Engineer: The target is tail completion protein gp17 from the Pseudomonas putida group: MKYPPIFQVATADPEVLSLLGASPVRLYMFGLAPDKPVGTYAVWQVVRGSPDNFLAGRPDVEAYGLQVDVYAPTAALARAAGHAIEYAIELSARVTGYNGESLETETGLYRYSFEVDWVVQR

The starting minibinder is: SFRPLSEITEEEFEKISEELIPIIVKFIEKYAPDEPWKELEEEIEMMVWNYLAESYGLDVDTPEDEEVYDRMADYVKEEVRRILEERQ

This is the structural model for those sequences.
């Protein structure tokens, strides 16, 4: 895989589909999300690039730091979808941080945010 | 289920590329207007890869898929660069 296949891995899990929908699944790369998604949705983005290849040998894998933000009409739905994504990707990615939960007052949506390191084979 | 990217028609290739170009231009203008082209190239390549999966359920697995992906990414990058340069 050339890039982190978070969409492919997460959407293979039926619990993710039950929370984010199917056809379409409301899991988006940052920059590709619609302007105002409906219901529970997740946006992911790269916040740290691949390992420092400048000083180290090139391994057969690369690592990406990803931030995942889940938005939902309730805090319980945001947590549930966030936990479902974490579980669905656990064999491919390691959770490195929990950024917290918040209410976005402009939208009225609850946010559940976490970070992972994703290892991609080259 | 996912469909191999190498199975798309030329008509599909053109449709997907032409849809994505303005999305990427708008994104760059809003969020990365001063980003060096080298960094933008990497972002565009990742956006193409993910758009294929997220919007069309298209896999990039086989060497034949990678060939199509590389051609699309190059085309999209060339067109995005041309549009951004015209607006300077």
């Amino acid at each position: 895989m050339k890039y982190p296949p978070i969409f492919q891995v997460a959407t293979a899990d039926p619990e993710v589909l039950s929370l984010l929908g199917a056809s379409p699944v409301r899991l988006y790369m940052f920059g590709l999300a619609p302007d105002k998604p409906v219901g529970t949705y997740a946006v992911w983005q790269v916040v740290r690039g691949s390992p420092d290849n400048f000083l180290a040998g090139r391994p057969d894998v690369e690592a990406y730091g990803l931030q995942v933000d889940v938005y939902a009409p309730t805090a319980a739905l945001a947590r549930a979808a966030g936990h479902a994504i974490e579980y669905a990707i656990e064999l491919s990615a390691r959770v490195t941080g929990y950024n917290g939960e918040s209410l976005e007052t402009e939208t009225g949506l609850y946010r559940y945010s976490f970070e992972v390191d994703w290892v991609v084979q080259r | 289920s996912f469909r191999p990217l190498s199975e798309i028609t030329e008509e599909e290739f053109e449709k997907i590329s032409e849809e994505l170009i303005p999305i990427i231009v708008k994104f760059i203008e809003k969020y990365a207007p001063d980003e060096p082209w080298k960094e933008l190239e990497e972002e565009i390549e990742m956006m193409v890869w993910n758009y294929l999966a997220e919007s069309y359920g298209l896999d990039v697995d086989t060497p034949e898929d990678e060939e199509v992906y590389d051609r699309m990414a190059d085309y999209v990058k060339e067109e995005v660069r041309r549009i951004l340069e015209e607006r300077q």

Analyst: All structures and binding outcomes here are computer predictions, not measurements.

Engineer: The binder's loop residue Phe2 rests against target Phe7 and Gln8. Phe2Arg: good idea or bad idea for binding?

Analyst: Bad idea; predicted binding drops sharply. No reliable binding arrangement emerges, perhaps because a positive charge is poorly tolerated beside target Phe7.

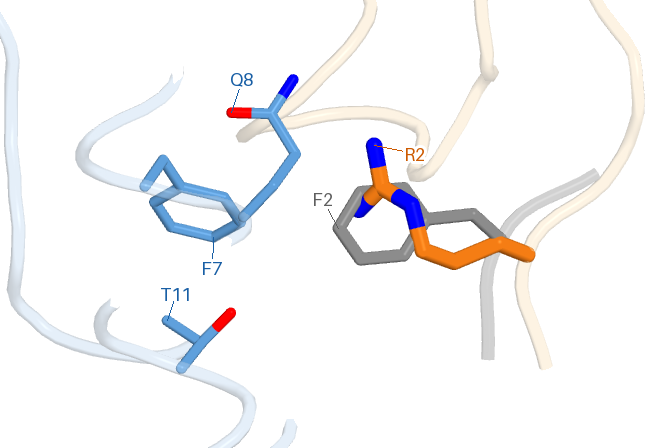
Phe2Arg is overlaid on the earlier pose near target Phe7, Gln8 and Thr11, with the old side chain gray, the new one orange and target residues blue. These views use one predicted model apiece and draw its polar contacts as dashes; the text counts only contacts that most of the models share.

Engineer: In binder helix 1, Phe27 touches target Phe30 and Gly31; in helix 2, Met47 touches target Met29, Gly31 and Leu32. With Phe27Tyr and Met47Arg, is binding tightened or loosened?

Analyst: Tightened, by the look of the prediction, so this becomes the baseline. Tyr27 keeps the same partners, while Arg47 lies against target Met29 and Leu32 and hydrogen-bonds to the Phe30 backbone. Binder Lys26 also gains a salt bridge to target Asp35. These polar links may help, but neither mutation can be credited alone.

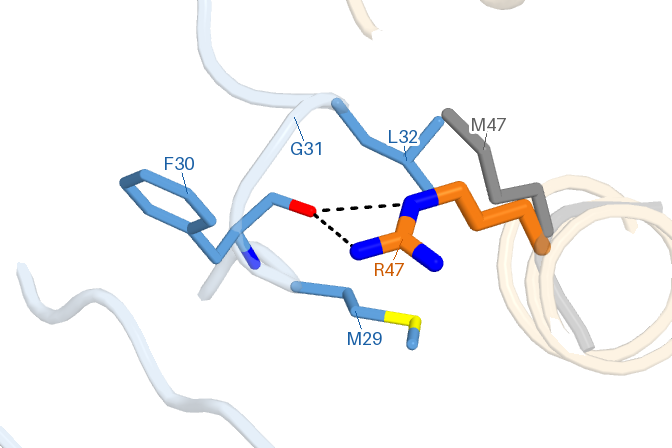
Met47Arg is shown beside target Met29, Phe30, Gly31 and Leu32.

Engineer: Binder Glu42, in helix 2, only grazes target Tyr3. Does binding get worse or better with Glu42Gln?

Analyst: Much worse, the prediction suggests, and the binder cannot be placed with confidence. The lost charge may matter, but so faint a contact doesn't explain it.

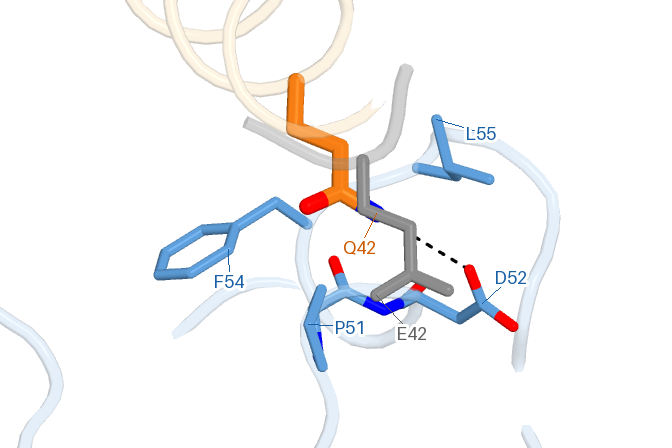
Glu42Gln is shown with target Pro51, Asp52, Phe54 and Leu55.

Engineer: Binder Arg47 holds the target's Phe30 backbone, and Tyr69, in binder helix 3, touches target Lys2. Say what Arg47Tyr with Tyr69His does to the interaction.

Analyst: It greatly loosens the modelled interaction. Tyr47 keeps the backbone bond, but His69 finds no lasting partner and the salt bridge to target Asp35 disappears. Either mutation could be responsible.

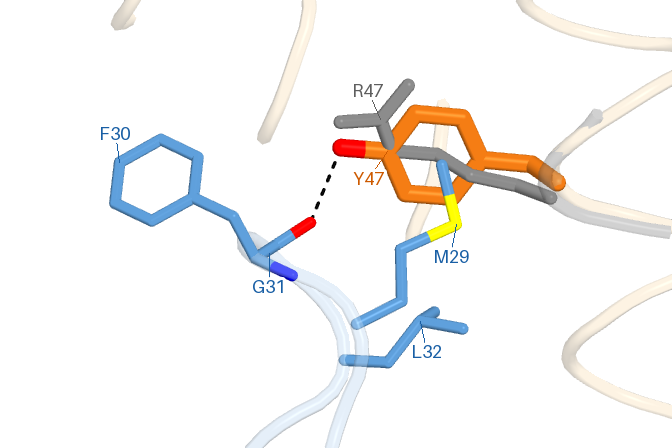
Arg47Tyr is shown against target Met29 through Leu32.

Engineer: Binder Asn50, in helix 2, meets target Met29 and Trp44, and Arg47 shares that methionine. Arg47Tyr with Asn50Phe: good idea or bad?

Analyst: Bad idea; computed binding falls steeply. Phe50 additionally reaches target Tyr3 and Pro4, and Tyr47 keeps the backbone bond, but the bridge to target Asp35 is lost. Two rings may crowd this patch.

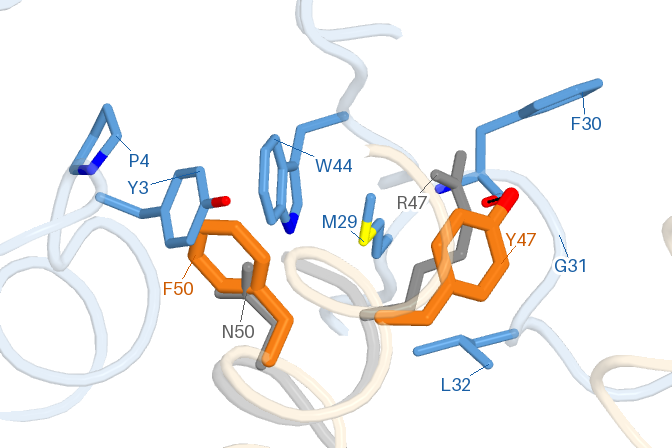
Asn50Phe and Arg47Tyr appear with target Tyr3, Pro4, Met29 through Leu32, and Trp44.

Engineer: Binder Glu54, in helix 2, contacts target Phe7, Tyr28 and Met29, hydrogen-bonding to the Met29 backbone and Trp44. Does Glu54Arg tighten or loosen binding?

Analyst: It loosens predicted binding drastically, leaving no dependable pose. Glutamate accepts hydrogen bonds whereas arginine donates them, so the chemistry is probably mismatched.

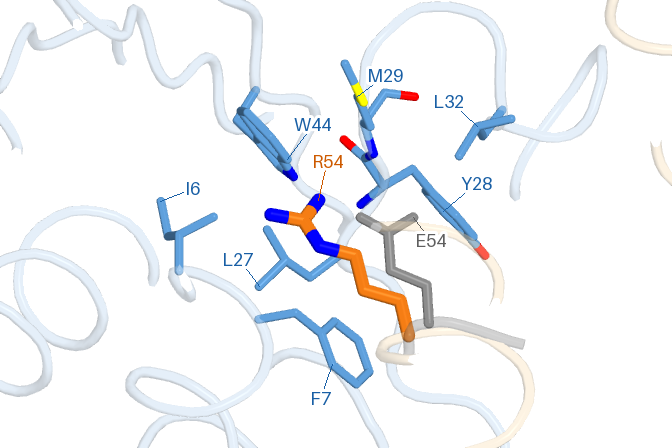
Glu54Arg is overlaid on the earlier pose among target residues including Phe7, Tyr28, Met29 and Trp44.

Engineer: Binder Arg47 touches target Met29 and Leu32 besides bonding to Phe30. Is binding worse or better with Arg47Ile?

Analyst: Far worse, as modelled. Isoleucine keeps both packing partners, but its side chain cannot hydrogen-bond. The bridge to target Asp35 goes too, as do contacts from binder Tyr27 and Tyr51, suggesting that the whole patch is unsettled.

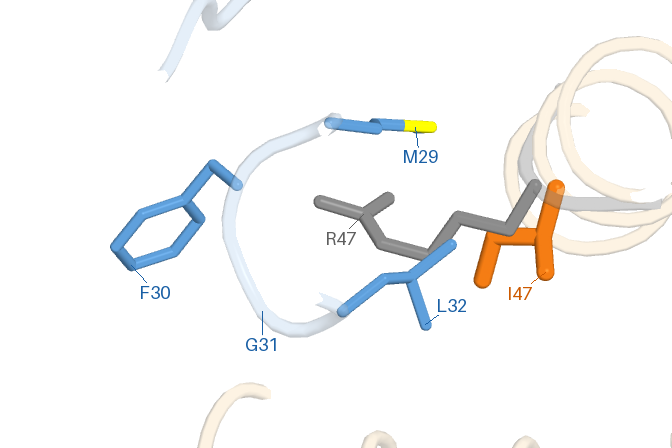
Arg47Ile is shown beside target Met29 through Leu32.

Engineer: Binder Asn50 sits against target Met29 and Trp44. Say what Asn50Ala does to the interaction.

Analyst: It tightens the predicted interaction and joins the baseline. Ala50 touches only target Met29. A small nonpolar group plausibly suits this hydrophobic spot better than an amide, which is costly to bury.

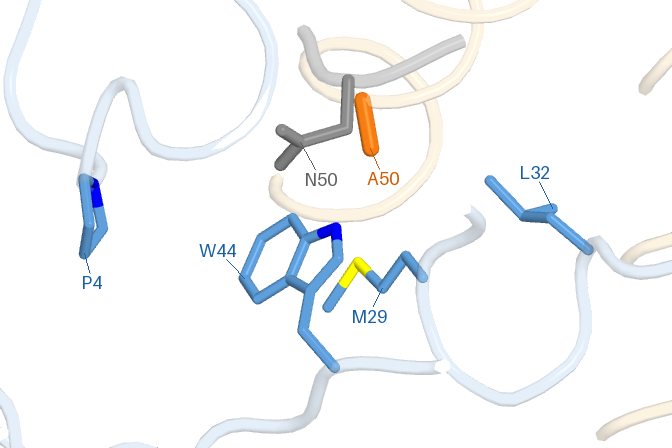
Asn50Ala is shown with target Pro4, Met29, Leu32 and Trp44.

Engineer: The binder's loop residue Asp59 has no stable target contact. Asp59Gly: good idea or bad?

Analyst: Neither, really. Predicted binding holds steady, and glycine makes no lasting contact either. The baseline stays.

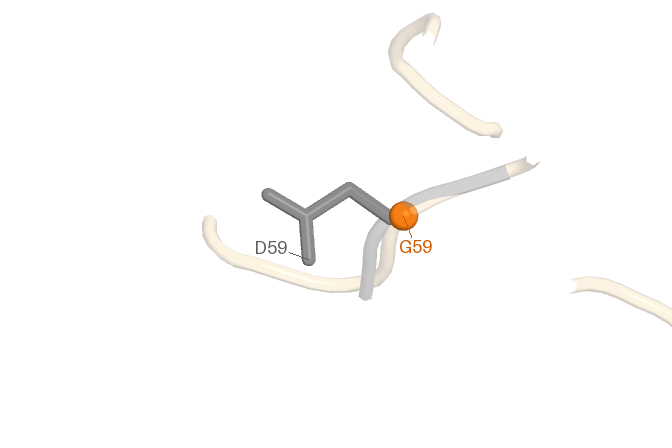
Asp59Gly is shown with no target residue close enough to draw.

Engineer: Binder Glu78, in helix 3, also lacks a regular target partner. With Glu78Arg, is binding tightened or loosened?

Analyst: Seemingly neither in the prediction, so Glu78 stays. The charge reversal probably lies too far from the interface to matter.

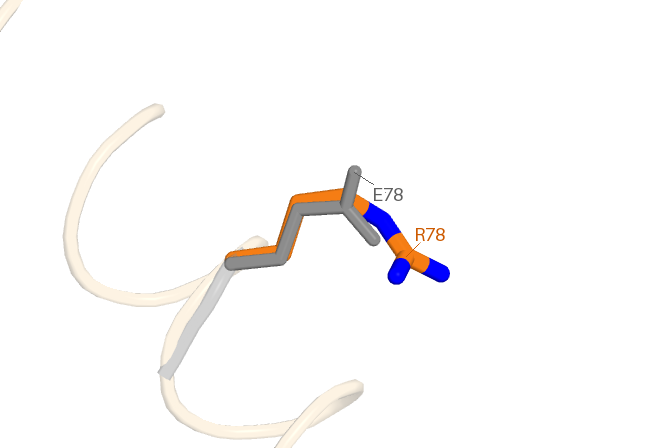
Glu78Arg is shown with no target residue nearby.

Engineer: Binder Phe2 leans on target Phe7 and Gln8. Does binding get worse or better with Phe2Val?

Analyst: Most likely neither, as computed, and Phe2 stays. Valine gives up those contacts, while binder Trp49 picks up target Gln8. The ring seems dispensable in this baseline, which points to arginine itself as the earlier problem.

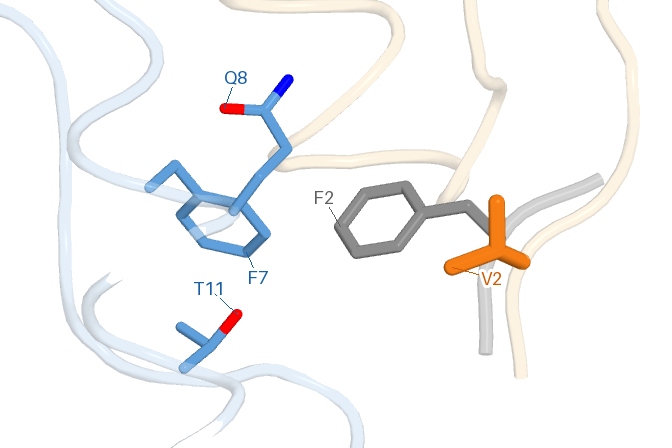
Phe2Val is shown near target Phe7, Gln8 and Thr11.

Engineer: In binder helix 1, Tyr27 covers target Phe30 and Gly31, and Tyr31 meets the same phenylalanine. Say what Tyr27Asp with Tyr31Lys does.

Analyst: It severely loosens the predicted interaction. Both replacements merely brush the target, binder Arg47 loses its backbone bond, and the bridge to target Asp35 breaks. This loop seems to prefer aromatic cover to charges, though the trial doesn't separate the mutations.

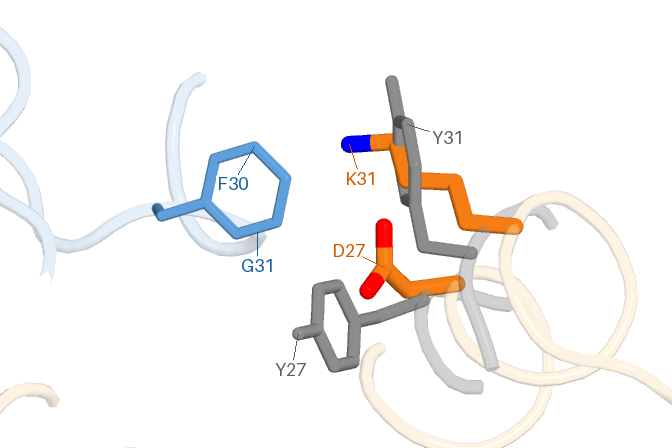
Tyr27Asp and Tyr31Lys are shown beside target Phe30 and Gly31.

Engineer: Binder Glu66, in helix 3, has no persistent target contact. Glu66Asn: good idea or bad?

Analyst: Neither; expected affinity is about the same. Asparagine doesn't engage the target either, and the baseline keeps Glu66.

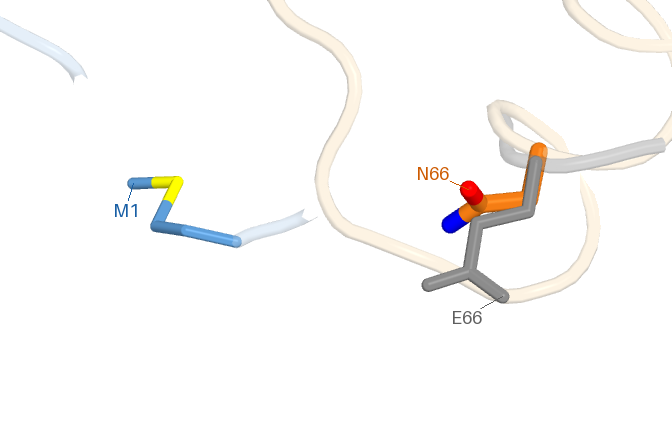
Glu66Asn is shown near target Met1.

Engineer: In this baseline, binder Tyr69 just skims target Tyr3. With Tyr69His alone, is binding tightened or loosened?

Analyst: Tightened, going by the prediction, and it is carried forward. His69 settles against target Met1. Binder Ile23 gains target Leu32 and binder Trp49 gains target Gln8 and Trp44, although binder Glu45 releases target Tyr3. The smaller ring may let the binder seat better.

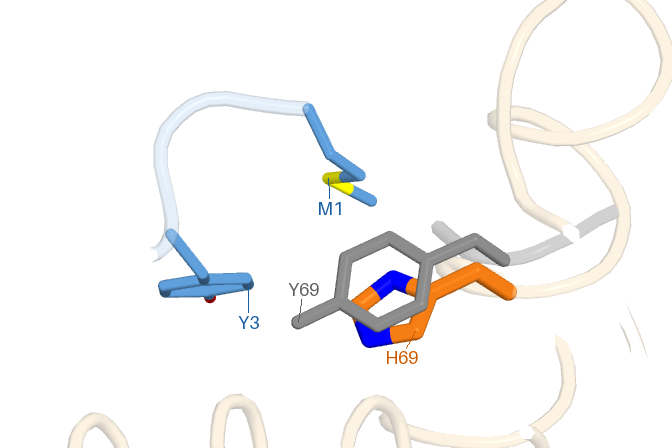
Tyr69His is shown with target Met1 and Tyr3.

Engineer: Binder Glu66 now touches target Met1, hydrogen-bonds to its backbone and forms a salt bridge with target Arg122. Is binding worse or better with Glu66Asp?

Analyst: Worse, most likely, according to the prediction. Asp66 pairs with target Lys2 instead, and binder Trp49 loses target Met1, Pro4 and Pro5. The charge is unchanged, so the shorter reach is the probable cause.

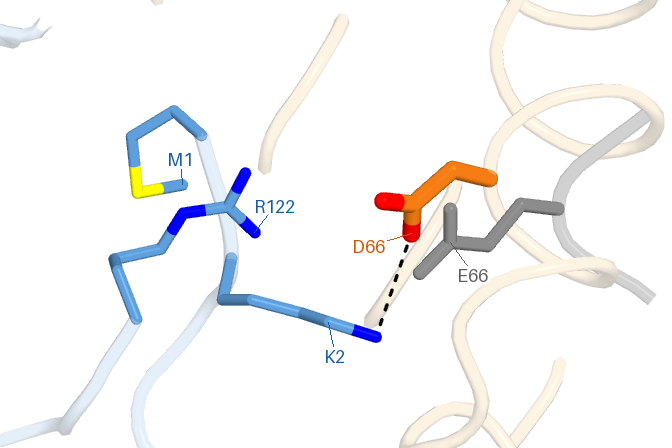
Glu66Asp is shown with target Met1, Lys2 and Arg122.

Engineer: Binder Arg47 still contacts target Met29, Leu32 and the Phe30 backbone. Say what Arg47Tyr does by itself.

Analyst: It loosens the computed interaction. Tyrosine keeps the hydrogen bond and spreads across target Met29 through Leu32, but binder Ile23 loses that leucine. The bond alone seems insufficient; arginine's flexibility or charge may also count.

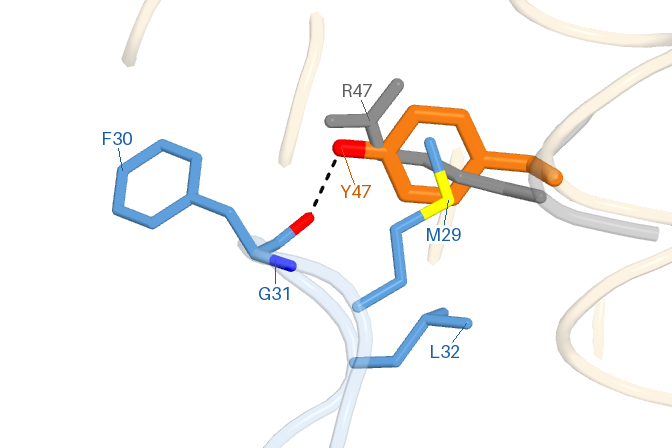
Arg47Tyr is shown beside target Met29, Phe30, Gly31 and Leu32.

Engineer: Binder Glu54 lies against target Phe7 and Tyr28, bonding to Trp44 and the Met29 backbone. Glu54Lys: good idea or bad?

Analyst: Bad idea; predicted binding plunges. Lysine keeps the packing but trades both hydrogen bonds for one to the target's Val25 backbone. As with arginine, a positive donor apparently cannot replace a negative acceptor.

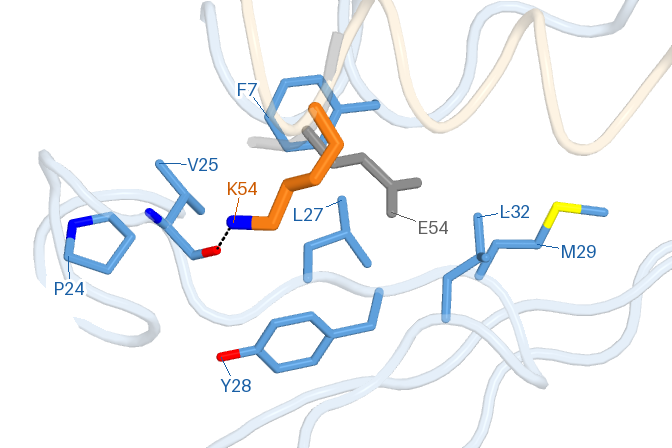
Glu54Lys is shown among target residues including Phe7, Val25, Tyr28 and Met29.

Engineer: Binder Lys26, in helix 1, forms the salt bridge to target Asp35. With Lys26Asn, is binding tightened or loosened?

Analyst: Seemingly neither, as modelled, so Lys26 stays. The bridge vanishes at little cost, suggesting that its earlier losses were a symptom of poor fit more than a cause.

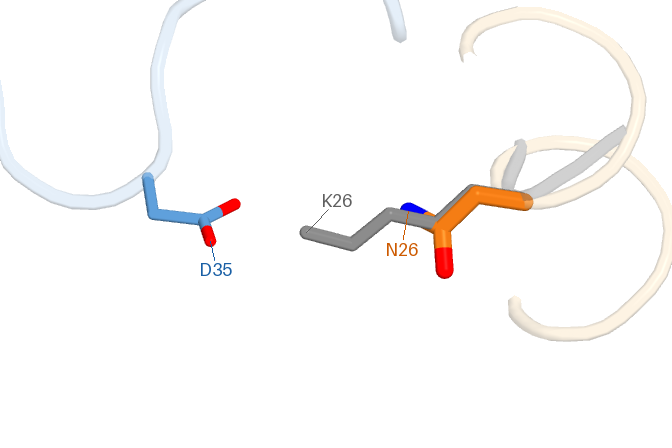
Lys26Asn is shown near target Asp35.

Engineer: Which design is best overall?

Analyst: The one carrying Phe27Tyr, Met47Arg, Asn50Ala and Tyr69His, with a confidently modelled interface and far better predicted binding than the start: SFRPLSEITEEEFEKISEELIPIIVKYIEKYAPDEPWKELEEEIEMRVWAYLAESYGLDVDTPEDEEVHDRMADYVKEEVRRILEERQ

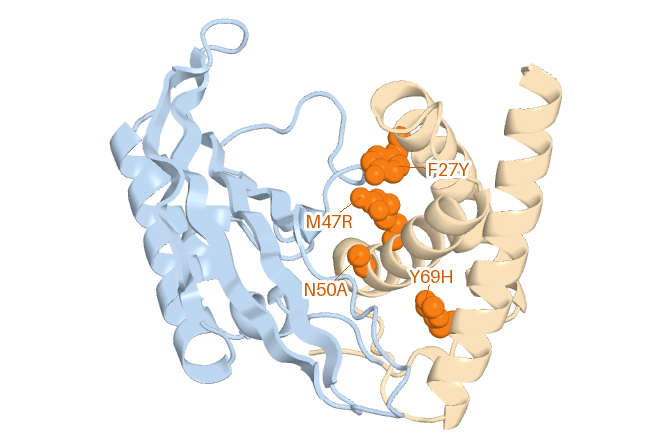
The final complex shows the target in pale blue and the binder in pale orange, with side chains that differ from the start as orange spheres.

Engineer: What does this target want from a binder?

Analyst: Around target Met29 through Leu32, the predictions favor aromatic cover from binder positions 27 and 31, tested together, a long hydrogen-bonding arginine at 47 and a small alanine at 50. They favor glutamate at binder position 54, accepting bonds from target Trp44 and the Met29 backbone. Near target Met1, they favor binder His69 and, alongside it, Glu66 long enough to reach target Arg122. Binder Met46 and Trp49 supply broad hydrophobic packing, though neither is varied.

In the binder, the predictions argue against positive charge at 54, arginine at 2, tyrosine or isoleucine at 47, charges at both 27 and 31, aspartate at 66 and, for unclear reasons, glutamine at 42.